The target is a cytochrome b5 heme-binding domain-containing protein from Tylenchomorpha, possibly just one domain of it.

Target sequence: MSLGVPSTVKSETGRVKVALAPDRSLMAWVRLSESEDLASQKLMSVDDEELKQHNRIEDCWIVLFGMVYDVTRYLEFHPGGVDEIMQVAGGDGTRLFQEEHGWVNYQNMLKSCIVGPYRKSS

Starting antibody Fv, numbered sequentially along each chain: VH: EVQLVESGGGLVKPGGSLRLSCAASGFTFSDSMMSWVRQTPEKRLEWVATIFPDGDLTYFPDSVQGRFTISRDNAKNSLYLQMNSLRAEDTAVYYCARFKIEDDELIYDSWGQGTTVTVSS VL: DIVMTQTPLSLSVTPGQPASISCKSSQSLLGSRGDNALNWYLQKPGQSPQLLIYLASELASGVPDRFSGSGSGTDFTLKISRVEAEDVGVYYCLQTRYIRLTFGGGTKVEIK

Computed backbone of the complex, before any changes:
């Protein structure tokens, strides 16, 4: 039962923290991700130097379990809010994901966002 | 010493199916990304499929997406290409190719001899 | 997909003379570390392709030093300082920056 439209308040840091609106629900995300290829690029591999350049709300890549995802389009659908993901933008978010979302099937949720395998520079 | 030997090519009618195999030796197959690349009668090279070392991730060009499946058996050091709904434009010599990491980059460093697929009425 | 354009389509060279082949990509192949994911291959008659150059300019093992590669971003060149009989075949560039791999159309080199 839902009696109203969820409100969204952006903090001064741009964080979005509310219940998802109907047009930004996880069902809406599933429909979008099944209909489009959402990664801005598909690369043979992504090293730290390439990864760190994508650390902004309008261009956000993260690493999860050795794979790089372009989550730019996902940010507004994320139940934990934009600011949670922005903590690890341009970096490896595996630990944060395990602490907050360890039971979520991220592979299915983000398969349309894959940029390429992460190859950490040695 | 790296050896890649393709087999399974032949003559097939449009709409038919064919399965190619690639036997690998001389390297740790399970650590390598592998691809199929084909050469048309006009001598153009076209990438056909890539598979990651543990088989979890595969990629295809639009021209074969949904018709071809790439797979591997790491215990048998073998790479496979299942080709369904074959068309005349799939006529080519099909090469198995290995990626090697050199200077932090992935490069095709080894190719097999190829196996010929002819799709004709 | 990235379009790779090779010129010329064919090249007829007097033995001992230089040869030069151009490869242009529709998008930059320059990575964030300053390397270019552009490779050159030679396919000799009756053989499979063999690697000549990787990272635009690095000579593959066992390849004679009369081969060299140069260029950055979208424009790349393969040079043969002195063409020999065993250099006959078709030369291809390949971009490996993007997962959907694309080859140039090939350049046939022959001796006149």
């Amino acid at each position: 039962m839902s009696l109203g439209v969820p409100s969204t308040v952006k903090s001064e840091t741009g964080r979005v923290k509310v219940a998802l609106a109907p047009d930004r629900s996880l069902m809406a995300w599933v429909r979008l991700s099944e209909s489009e290829d959402l990664a801005s690029q598909k690369l043979m591999s992504v090293d730290d130097e390439e990864l760190k350049q994508h650390n902004r709300i309008e261009d956000c890549w993260i690493v999860l379990f050795g794979m790089v995802y372009d989550v730019t389009r996902y940010l507004e659908f994320h139940p934990g809010g934009v600011d949670e993901i922005m903590q690890v933008a341009g970096g490896d978010g595996t630990r944060l994901f395990q602490e907050e979302h360890g039971w979520v099937n991220y592979q299915n949720m983000l398969k349309s966002c894959i940029v390429g395998p992460y190859r950490k520079s040695s | 010493e790296v050896q890649l030997v393709e087999s399974g090519g032949g003559l097939v009618k449009p709409g038919g199916s064919l399965r190619l195999s690639c036997a690998a030796s001389g390297f740790t197959f399970s650590d390598s990304m592998m691809s199929w690349v084909r050469q048309t009668p006009e001598k153009r090279l076209e990438w056909v499929a890539t598979i990651f070392p543990d088989g979890d991730l595969t990629y295809f060009p639009d021209s074969v997406q949904g018709r071809f499946t790439i797979s591997r058996d790491n215990a048998k050091n073998s790479l496979y290409l299942q080709m369904n709904s074959l068309r005349a434009e799939d006529t080519a010599v099909y090469y198995c190719a290995r990626f090697k990491i050199e200077d932090d980059e992935l490069i095709y460093d080894s190719w097999g001899q190829g196996t010929t697929v002819t799709v004709s009425s | 997909d990235i379009v790779m354009t090779q010129t010329p389509l064919s090249l007829s060279v007097t033995p001992g003379q230089p040869a030069s082949i151009s490869c242009k990509s529709s998008q930059s192949l320059l990575g964030s570390r300053g390397d270019n994911a552009l490779n050159w291959y030679l396919q000799k008659p009756g053989q499979s392709p063999q690697l000549l150059i990787y990272l635009a300019s690095e000579l593959a093992s066992g390849v004679p030093d009369r081969f060299s590669g140069s260029g950055s971003g979208t424009d790349f060149t393969l040079k043969i300082s002195r063409v020999e009989a065993e250099d006959v075949g078709v030369y291809y560039c390949l971009q490996t920056r993007y997962i959907r791999l694309t080859f140039g159309g090939g350049t046939k080199v022959e001796i006149k």

All structures and binding effects described here are computed, not measured.

## Round 1: light L101F

Light L101, in CDR-L3, rests against M44 in a target loop. Replacing it with phenylalanine brings a large predicted loss against the starting design, which remains the incumbent. The antibody can no longer be placed reliably on the target. Both side chains are hydrophobic, so shape is the likely problem: a rigid ring may not fit where leucine does.

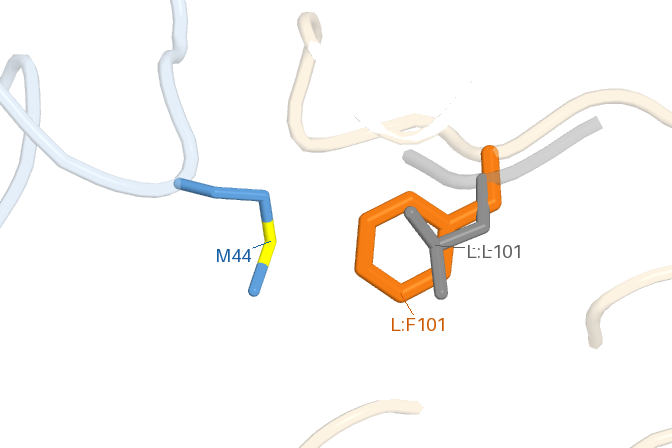
Light L101F beside target M44, with the old side chain gray, the new one orange and target residues blue, as in all the close-ups. Throughout, dashed lines are the polar contacts of just the one model drawn; only those that persist from model to model count as bonds in the text.

## Round 2: heavy F52L

This substitution shrinks a CDR-H2 side chain that lies against P117 on a target strand. The score hardly moves, and the incumbent stays. Leucine only grazes target M67 and P117, which suggests that close aromatic contact here adds little.

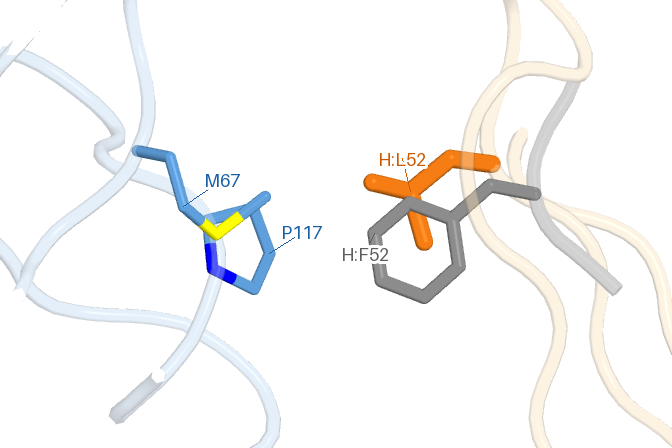
Heavy F52L with target M67 and P117.

## Round 3: heavy E105D/light I99W

Heavy E105, in CDR-H3, just brushes target R119. Light I99, in CDR-L3, contacts target K42 and M44 and forms a backbone-to-backbone hydrogen bond with K42. The pair is far inferior by the score and is dropped. No dependable binding geometry emerges. Tryptophan could crowd the closely paired backbones, but this round alone cannot separate the two substitutions.

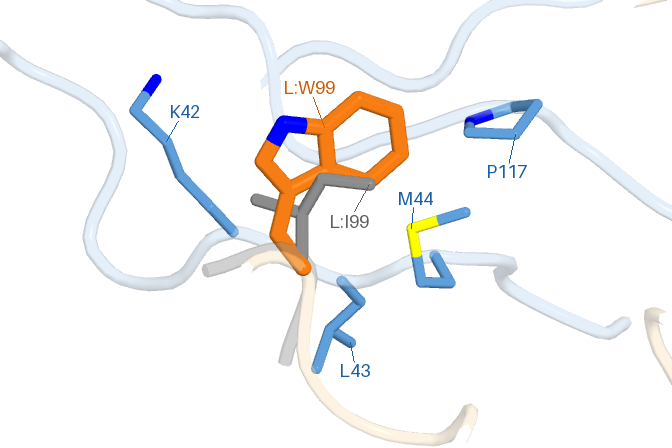
Light I99W with target K42, L43, M44 and P117.

## Round 4: heavy Y59W

Heavy Y59, in CDR-H2, makes only glancing contact with target I114. With tryptophan there, the predicted effect is negative, so tyrosine is retained. The larger ring finds no consistent partner on the target. Elsewhere, light S32 gains a hydrogen bond to the backbone of target E50, and light I99 reaches target L43. These contacts do not explain the loss.

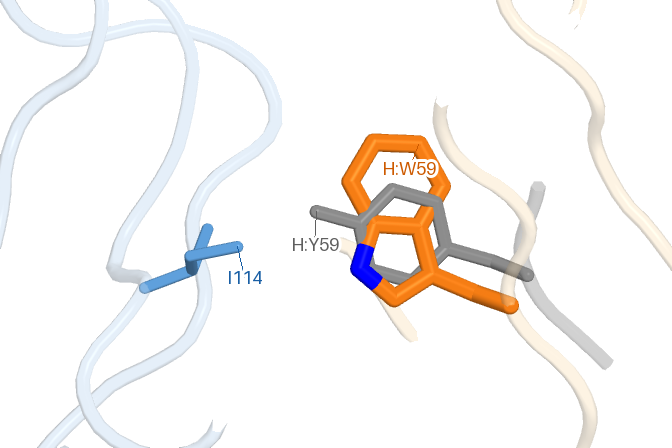
Heavy Y59W near target I114.

## Round 5: light E58K/R97Y

Light E58, in CDR-L2, has no persistent contact with the target. Light R97, in CDR-L3, lies against target L43, shares a backbone hydrogen bond with M44 and forms a salt bridge with E50. A large predicted loss follows, and neither substitution is kept. The modelled complex becomes too uncertain to read. Losing the salt bridge is a plausible cause, though the charge reversal at light 58 may also contribute.

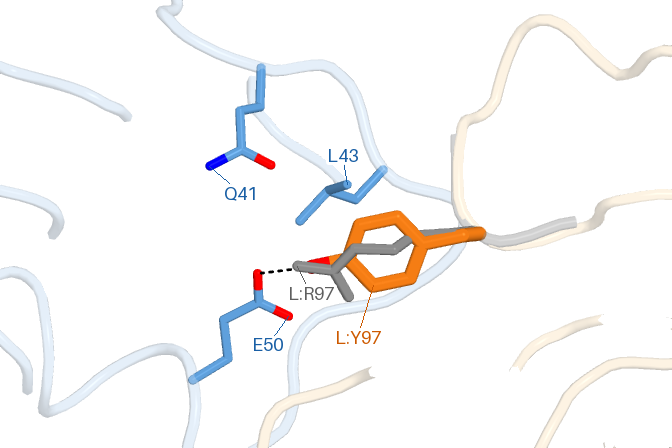
Light R97Y with target Q41, L43 and E50.

## Round 6: light R97N

Here the arginine that contacts target L43, M44 and E50 is replaced on its own, by asparagine. The variant scores far below the incumbent and is discarded. Again there is no trustworthy placement. Neither asparagine nor tyrosine offers a positive charge on a long aliphatic stem, so arginine probably matters because it can lie along L43 while pairing with E50.

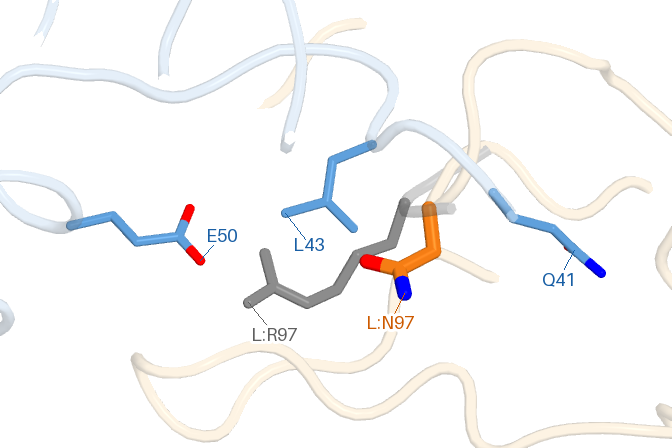
Light R97N with target Q41, L43 and E50.

## Round 7: light R33K

Light R33, in CDR-L1, touches target D47 and E49 and forms a salt bridge with D47, but also sits near the like charge of target R119. The predicted effect of lysine is neutral, leaving the incumbent in place. Lysine keeps the D47 contact and salt bridge while losing both the E49 contact and the proximity to R119. Those changes may offset each other, or both may be minor.

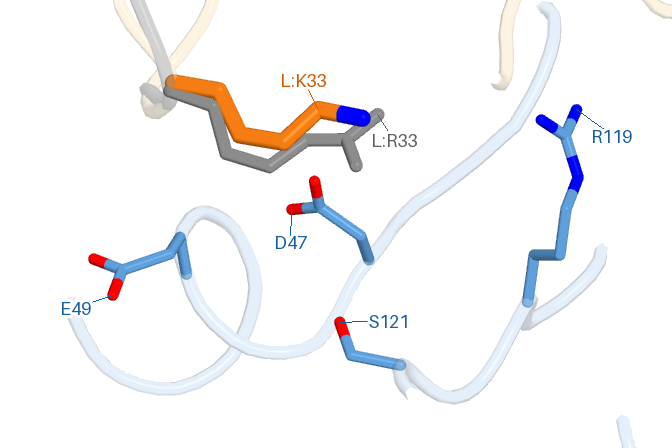
Light R33K with target D47, E49, R119 and S121.

## Round 8: heavy E105D

The glutamate that brushes target R119 is now shortened with no accompanying substitution. The design is level with the incumbent and is not adopted. Aspartate keeps the same charge and the same faint contact. Its harmlessness here points to light I99W as the likely source of the loss in round 3.

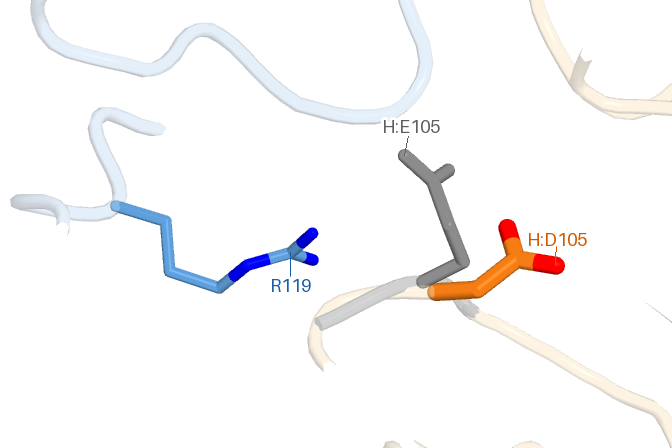
Heavy E105D near target R119.

## Round 9: light S32R

Light S32, in CDR-L1, sits against E49 and E50 on a target helix and hydrogen-bonds to E50 and Q53. Arginine proves inferior by the score, so serine stays. The new side chain touches all three target residues but forms neither hydrogen bonds nor a salt bridge. Despite the acidic neighbors, this spot may be too close to the helix for a long side chain to settle usefully.

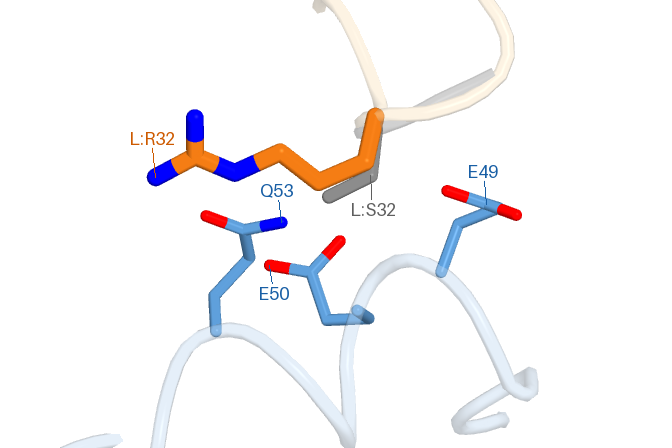
Light S32R with target E49, E50 and Q53.

## Round 10: light G31R

The adjacent light G31 has only marginal contact with target E50. Arginine here yields a predicted gain, and this design becomes the incumbent. It lightly touches target S45 and E50, with no salt bridge, so direct contacts explain little. Longer-range attraction to the acidic patch may help, as might a less flexible loop once glycine is gone.

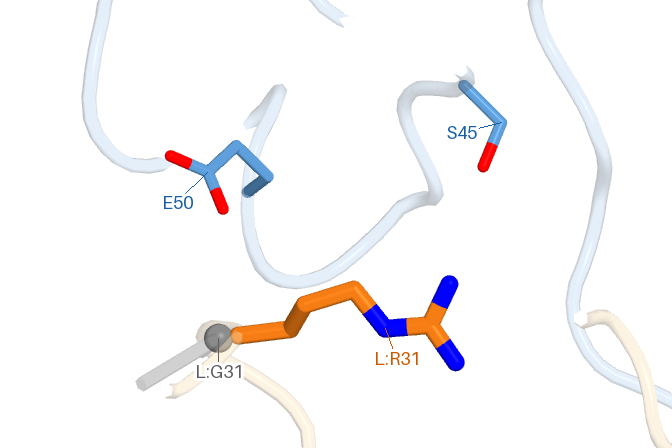
Light G31R with target S45 and E50.

## Round 11: light R33K

With light G31R in place, light R33 still touches target D47 and forms a salt bridge with it. Switching to lysine leaves the score essentially unchanged, and the incumbent stands. Lysine stays against D47 but without the salt bridge, suggesting that this particular ion pair is dispensable.

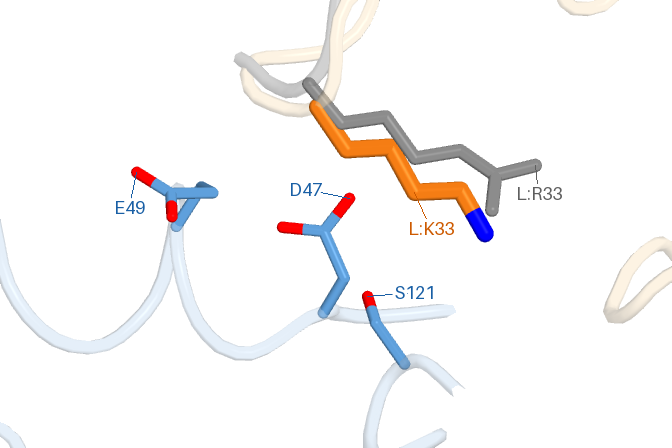
Light R33K with target D47, E49 and S121.

## Round 12: light S32A

This substitution removes the hydroxyl from the serine that lies against target E49 and E50 and hydrogen-bonds to E50 and Q53. The predicted effect is positive, and light G31R/S32A is the new incumbent. Alanine retains both glutamate contacts and bonds to E50 through its backbone, while the Q53 bond disappears. Taken with the arginine result, this suggests that a compact fit matters more here than side-chain polarity.

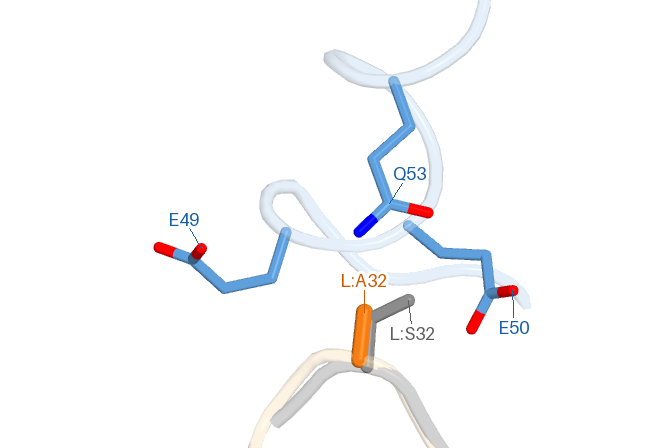
Light S32A with target E49, E50 and Q53.

## Round 13: heavy F99M

Heavy F99, in CDR-H3, presses against target M44. Methionine in its place gives a predicted loss and is not carried forward. The M44 contact survives, so the difference probably lies in its quality. A flat aromatic ring is a good partner for methionine's sulfur and may hold the site more firmly than a flexible chain.

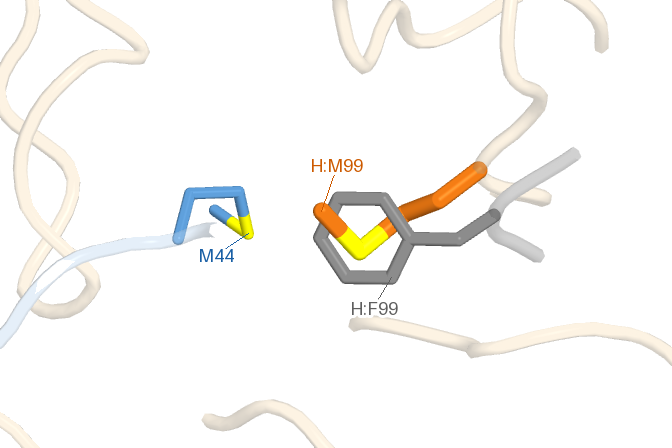
Heavy F99M with target M44.

## Round 14: light R33K/T96P

In the incumbent, light R33 contacts target D47 and E49, with a salt bridge to D47, while light T96 in CDR-L3 skims target M44. The double substitution is superior by the score, and both changes are kept.

Lysine touches only D47, without a salt bridge, and proline still just skims M44. Heavy D104 gains a hydrogen bond to target S45, though it also approaches the like-charged D47. Light I99 adds contact with target L43, and light A32 loses its backbone bond to E50. Proline may steady CDR-L3 in a useful shape. Light R33K was neutral twice before, but T96P is never tested alone, so the gain belongs to the pair.

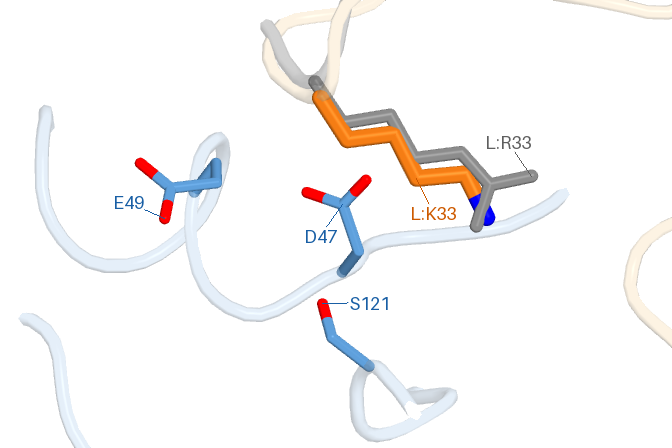
Light R33K with target D47, E49 and S121.

## What this target wants

The best design carries light G31R/S32A/R33K/T96P and an unchanged heavy chain. It is far superior to the start by the score, and its interface is predicted with confidence.

Final sequence: VH: EVQLVESGGGLVKPGGSLRLSCAASGFTFSDSMMSWVRQTPEKRLEWVATIFPDGDLTYFPDSVQGRFTISRDNAKNSLYLQMNSLRAEDTAVYYCARFKIEDDELIYDSWGQGTTVTVSS VL: DIVMTQTPLSLSVTPGQPASISCKSSQSLLRAKGDNALNWYLQKPGQSPQLLIYLASELASGVPDRFSGSGSGTDFTLKISRVEAEDVGVYYCLQPRYIRLTFGGGTKVEIK

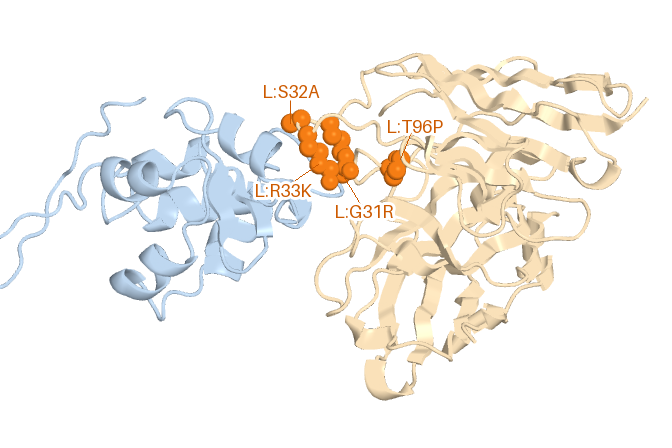
The whole final complex, with the target pale blue, the antibody pale orange and the side chains that differ from the start as orange spheres.

The predictions favor an interface centered on the target's K42–M44 loop. Light R97 and I99 pair with its backbone, light Y98 lies against L43, and light L101 and heavy F99 meet M44. The preferred side chains are a long, positive arginine at light 97 to reach target E50, moderately sized aliphatics at light 99 and 101, and an aromatic ring at heavy 99.

Facing the target's acidic D47, E49 and E50, the predictions favor arginine at light 31 and a small alanine at light 32. Either arginine or lysine serves at light 33, with lysine favored in combination with proline at light 96. Heavy 52 and 105 tolerate the conservative changes tried.

The changes to avoid are bulky rings at light 101 and probably light 99, removal of light R97, arginine at light 32, methionine at heavy 99 and tryptophan at heavy 59.